# Substitutions in a minibinder against the ParE toxin

The target is the ParE toxin of the parDE type II toxin-antitoxin system from Olivibacter.

Target sequence: MRSIKLLERAEKELYASAEWYEEQQKGLSGKFVKRISATLNSVKNSPLLFPIRTGDDIRFAPVKVFPFVIIYWFDQPNDTVYVISIFHTSMAPNYPNKG

Starting binder: MNRKEWFLLQAPIILSLVEYLEKEGVDRKIVEEFKKYIEEVLDNPENYDLKVEREFWKRGLKFAKKAEKQKGLNGLAKRIIKKLKRWFKKELQ

All structures and outcomes here are computed predictions, with nothing measured at the bench.

## The binder's first helix

Round 1 changes binder serine 16 to glycine, and predicted affinity decreases sharply. The serine rests against target Arg9 and Ile84 and hydrogen-bonds to the Ile84 backbone, whereas glycine only grazes them. Losing that side chain while making the helix more flexible is a plausible cause. The starting design remains the parent, the best design so far, on which each round builds.

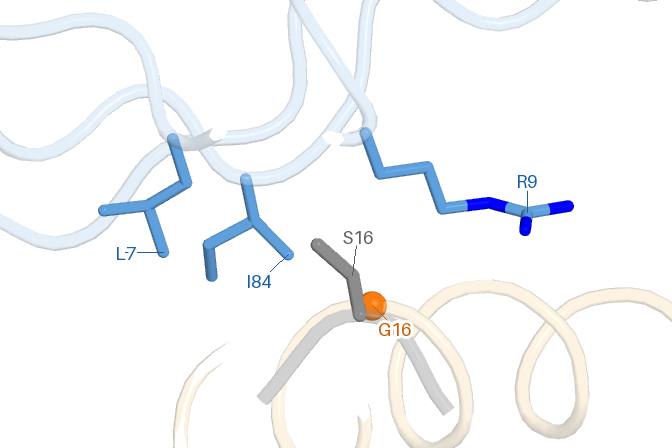
Serine 16 to glycine near target Leu7, Arg9 and Ile84, with the old side chain gray, the new orange and target residues blue. The close-ups each come from a single predicted structure, whose polar contacts are dashed; the text goes by what most predictions agree on, which may be fewer bonds.

In round 2, binder leucine 15 to phenylalanine reduces predicted binding. Either side chain lies against target Arg9, so the ring finds no new partner, and elsewhere binder Trp6 loses contact with target Phe60. The extra bulk may shift the helix, though the contacts do not settle this. Leucine stays.

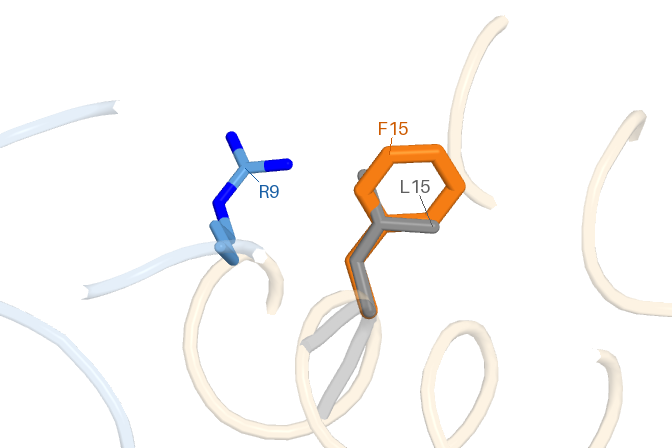
Leucine 15 to phenylalanine, beside target Arg9.

Round 3 pairs binder leucine 9 to tyrosine with lysine 23 to glutamine, and the design scores below the parent. Tyr9 keeps leucine's contact with target Phe87 but loses Phe60. Gln23 packs against target Glu8 and hydrogen-bonds to it, where lysine makes a salt bridge. Either a poorer hydrophobic fit or the missing charge pair could be responsible, and both substitutions are dropped.

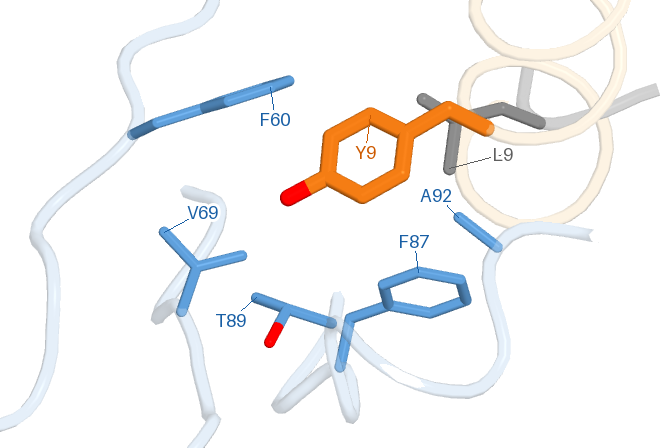
Leucine 9 to tyrosine, among target Phe60, Val69, Phe87, Thr89 and Ala92.

With binder tryptophan 6 to phenylalanine in round 4, predicted binding is essentially unchanged. Tryptophan covers target Arg53, Thr54 and Phe60, while the smaller ring just brushes Arg53 and Thr54. That packing apparently contributes little, which also makes it a doubtful explanation for round 2. The parent keeps Trp6.

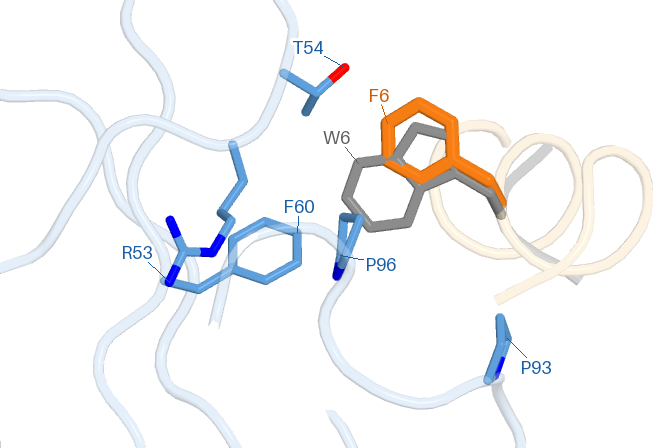
Tryptophan 6 to phenylalanine, near target Arg53, Thr54 and Phe60.

Round 5 takes binder tyrosine 20 to phenylalanine, and predicted affinity is higher. Both rings sit on target Leu7, and removing the hydroxyl may spare a polar group an unfavorable place beside that hydrophobic side chain. Elsewhere, binder Arg79 shifts its packing from target Asp75 to Pro77, and binder Gln10 eases away from target Thr54. Phe20 is carried forward in the new parent.

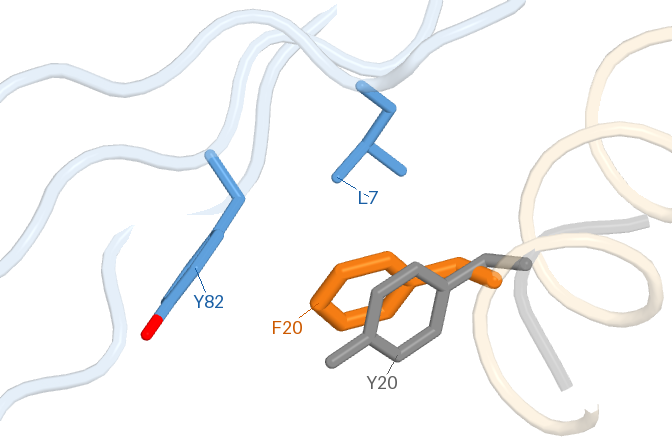
Tyrosine 20 to phenylalanine, beside target Leu7 and Tyr82.

## The fourth helix and the target's aspartates

In round 6, binder lysine 83 to glutamine scores level with the parent. Lysine forms a salt bridge with target Asp57 and leans on Trp73. Glutamine keeps only a packing contact with Asp57, while binder Arg79 now reaches Trp73. The salt bridge seems dispensable, as solvent-exposed ones often are, but the parent retains Lys83.

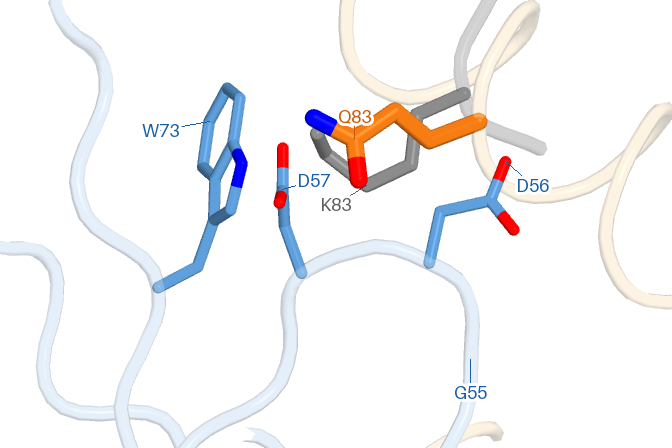
Lysine 83 to glutamine, near target Gly55, Asp56, Asp57 and Trp73.

Binder arginine 79 to leucine, in round 7, leaves predicted affinity about the same. The salt bridge to target Asp75 and the contact with Pro77 give way to packing against Trp73, and binder Lys90 pairs with target Asp56. These gains may offset the losses. The substitution is not kept.

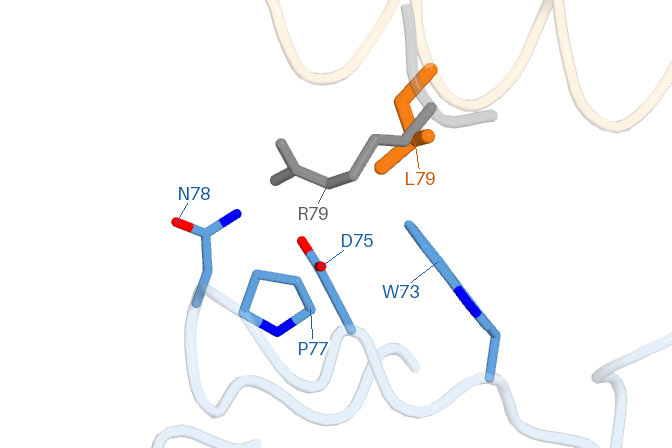
Arginine 79 to leucine, near target Trp73, Asp75, Pro77 and Asn78.

## Around target Tyr82 and Arg9

Round 8 changes binder phenylalanine 20 to leucine, and the modelled interaction holds steady. Leucine still meets target Leu7 and adds Tyr82, so an aliphatic side chain appears to serve here too. Along the helix, binder Pro12 replaces Leu15 and Ser16 against target Arg9, and binder Ile13 leaves target Phe60. Phe20 stays.

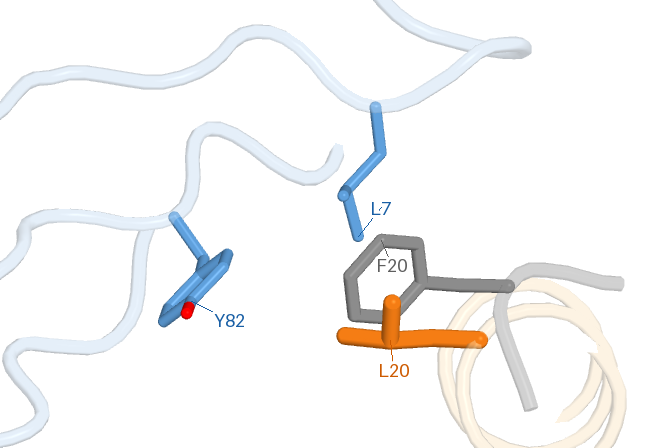
Phenylalanine 20 to leucine, beside target Leu7 and Tyr82.

Round 9 combines binder proline 12 to lysine with leucine 76 to valine, and predicted binding is improved. Position 12 hardly engages the target either way: proline skims Arg9, and lysine skims Arg9 and Phe87. Val76 keeps leucine's contacts with target Trp73 and Tyr82, while binder Arg79 gains packing against target Trp73 and Asp75. Removing a proline may regularize the first helix, or the smaller valine may let the fourth settle closer, but their effects cannot be separated. Both enter the parent.

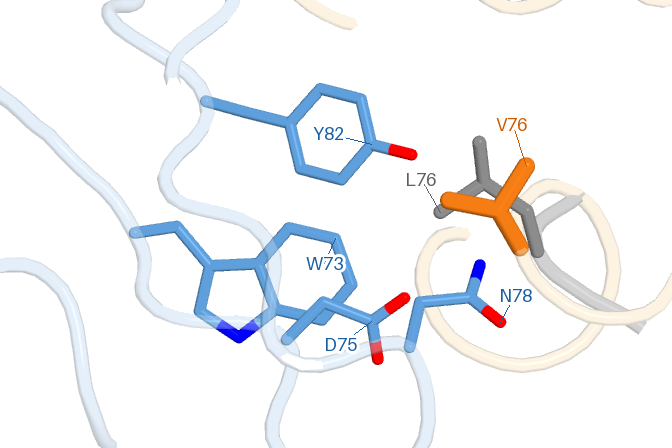
Leucine 76 to valine, among target Trp73, Asp75, Asn78 and Tyr82.

In round 10, binder lysine 12 to leucine makes no real difference to predicted affinity. Leucine settles against target Arg9 and Phe87, which lysine scarcely reaches, and binder Glu5 meets target Pro93. Added contact at this position seems to bring little, and Lys12 remains.

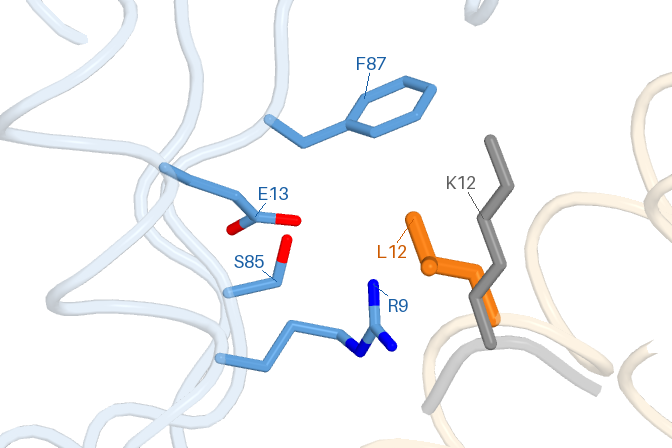
Lysine 12 to leucine, near target Arg9, Glu13, Ser85 and Phe87.

## The target's Arg53 to Ile58 loop and neighboring strands

Round 11 makes two binder substitutions, leucine 9 to isoleucine and lysine 83 to isoleucine, and predicted binding is about unchanged. Ile9 holds target Phe87 but loses Phe60, suggesting that this loss alone does not explain round 3. Ile83 lies against target Asp57 and Trp73 without lysine's salt bridge. New contacts may compensate, including binder Ile13 with target Ile58 and binder Lys90 with target Asp56. Neither substitution is adopted.

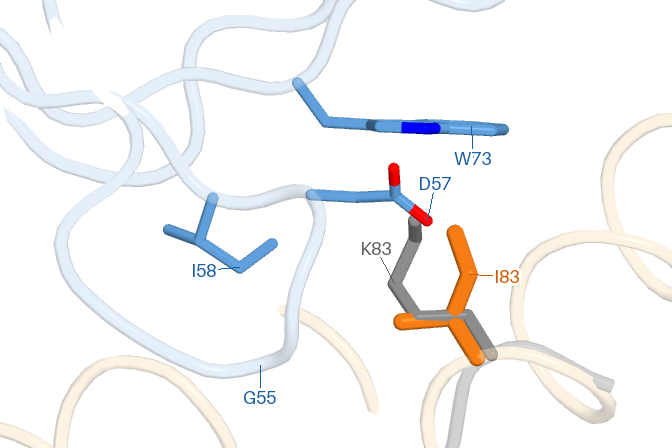
Lysine 83 to isoleucine, near target Gly55, Asp57, Ile58 and Trp73.

Binder arginine 86 to isoleucine, in round 12, scores about the same as the parent. Arginine's salt bridge to target Asp56 disappears, and isoleucine finds no lasting partner. Binder Lys90, one helical turn along, takes up Asp56 instead, which may cover the loss. Arg86 is retained.

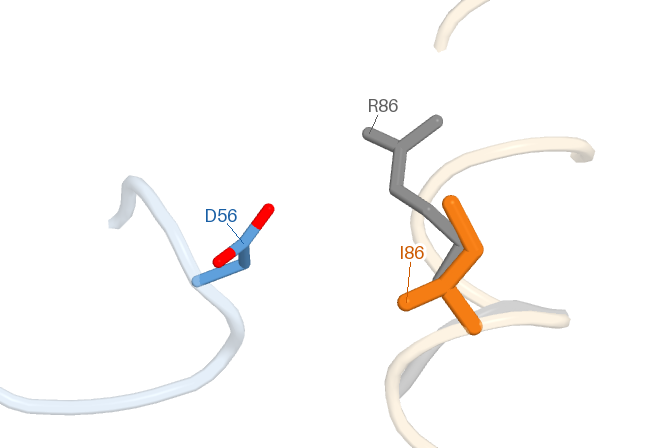
Arginine 86 to isoleucine, beside target Asp56.

Round 13 changes binder arginine 79 to tyrosine and tryptophan 87 to leucine, and the modelled interaction gets weaker. Tyr79 hydrogen-bonds to target Asp57, abandoning arginine's contacts with Trp73, Asp75 and Pro77. Trp87 spreads over target Thr54, Gly55 and Ile58, a loop that leucine hardly reaches. Binder Val76 and Lys83 also come off target Trp73, although binder Leu17 gains it. Since position 79 tolerates leucine, the missing tryptophan is a reasonable suspect, but tyrosine could do its own harm. The pair is discarded.

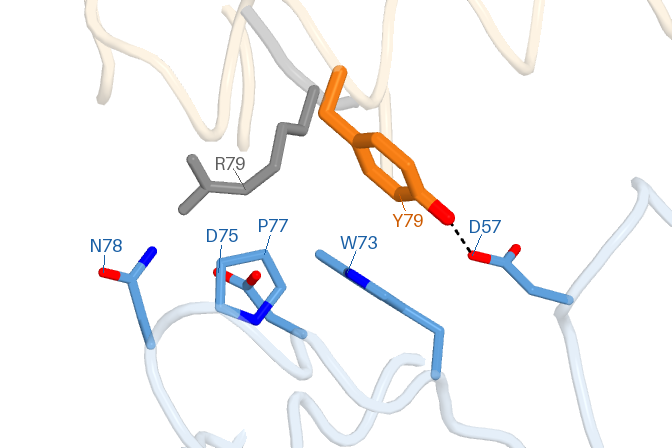
Arginine 79 to tyrosine, near target Asp57, Trp73, Asp75 and Pro77.

With binder isoleucine 13 to tyrosine in round 14, predicted affinity is much lower. Isoleucine fits against target Phe60, Ile71 and Ile84, a hydrophobic patch on the strands. Tyrosine keeps these, extends to target Ile58 and hydrogen-bonds to Thr54, while binder Trp6 loses target Arg53. Despite its added contacts, the large, polar-tipped ring probably crowds a site that suits a compact side chain. Ile13 stays.

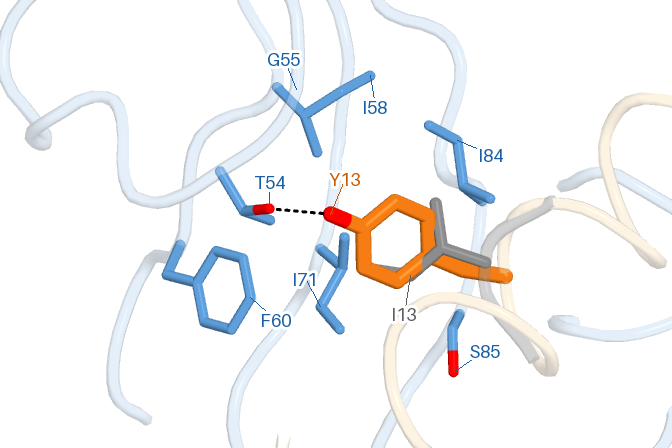
Isoleucine 13 to tyrosine, among target Thr54, Ile58, Phe60, Ile71 and Ile84.

## The binder's third helix

Round 15 takes binder leucine 50 to glutamate, with no appreciable change in predicted binding. Neither residue makes a persistent contact with the target, which probably explains why the added charge matters so little. The parent keeps leucine.

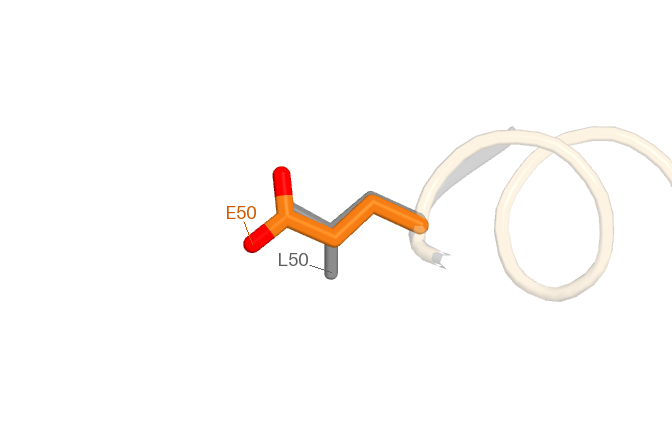
Leucine 50 to glutamate, with no target residue near enough to draw.

## The target's N-terminal segment

In round 16, binder lysine 12 to arginine and phenylalanine 20 to leucine together score on a par with the parent. Arg12 forms a salt bridge with target Glu13 that lysine lacks, and Leu20 contacts target Leu7 and Tyr82, as Phe20 does in this parent. Binder Ser16, however, loses its contacts with target Arg9 and Ile84, including the backbone hydrogen bond. Gains and losses may cancel, or glycine's cost in round 1 may owe more to helix flexibility than to that bond. Neither substitution is kept.

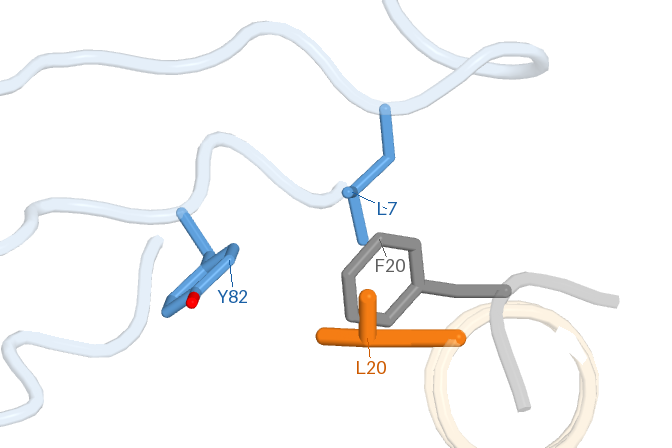
Phenylalanine 20 to leucine, shown with target Leu7 and Tyr82.

## The interface as a whole

The best design is the parent from round 9, carrying tyrosine 20 to phenylalanine, proline 12 to lysine and leucine 76 to valine. Its predicted affinity is far higher than the starting design's, and its interface is modelled with confidence.

Final binder: MNRKEWFLLQAKIILSLVEFLEKEGVDRKIVEEFKKYIEEVLDNPENYDLKVEREFWKRGLKFAKKAEKQKGLNGVAKRIIKKLKRWFKKELQ

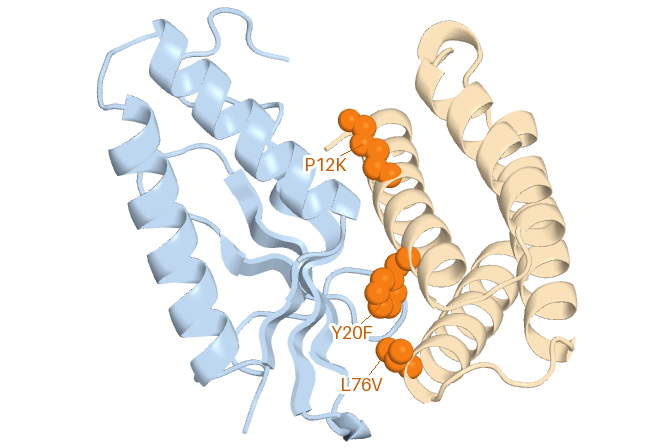
The final complex, with the target pale blue, the binder pale orange and side chains that differ from the start as orange spheres.

The predictions favor a first helix that lays well-fitted hydrophobic side chains on the target's strands. Binder positions 13 and 16 are the most sensitive of those tried: the models prefer a compact isoleucine against target Phe60, Ile71 and Ile84, and a serine beside the Ile84 backbone. Binder position 20 suits a nonpolar residue, phenylalanine or leucine, against target Leu7 and Tyr82.

On the fourth helix, the favored design places Val76 and Ile80 against target Trp73, and Trp87 across the target's Thr54 to Ile58 loop. The evidence for Val76 and Trp87, as for replacing Pro12, comes only from paired substitutions. The salt bridges from binder positions 79, 83 and 86 each appear replaceable, though their joint removal is untested, and position 12 accepts lysine, leucine or arginine.

The predictions argue against glycine at binder position 16, tyrosine at 13 or 20, and phenylalanine at 15, as well as Tyr9 combined with Gln23, or Tyr79 with Leu87. On this surface, they seem to reward the fit of a side chain more than extra contacts.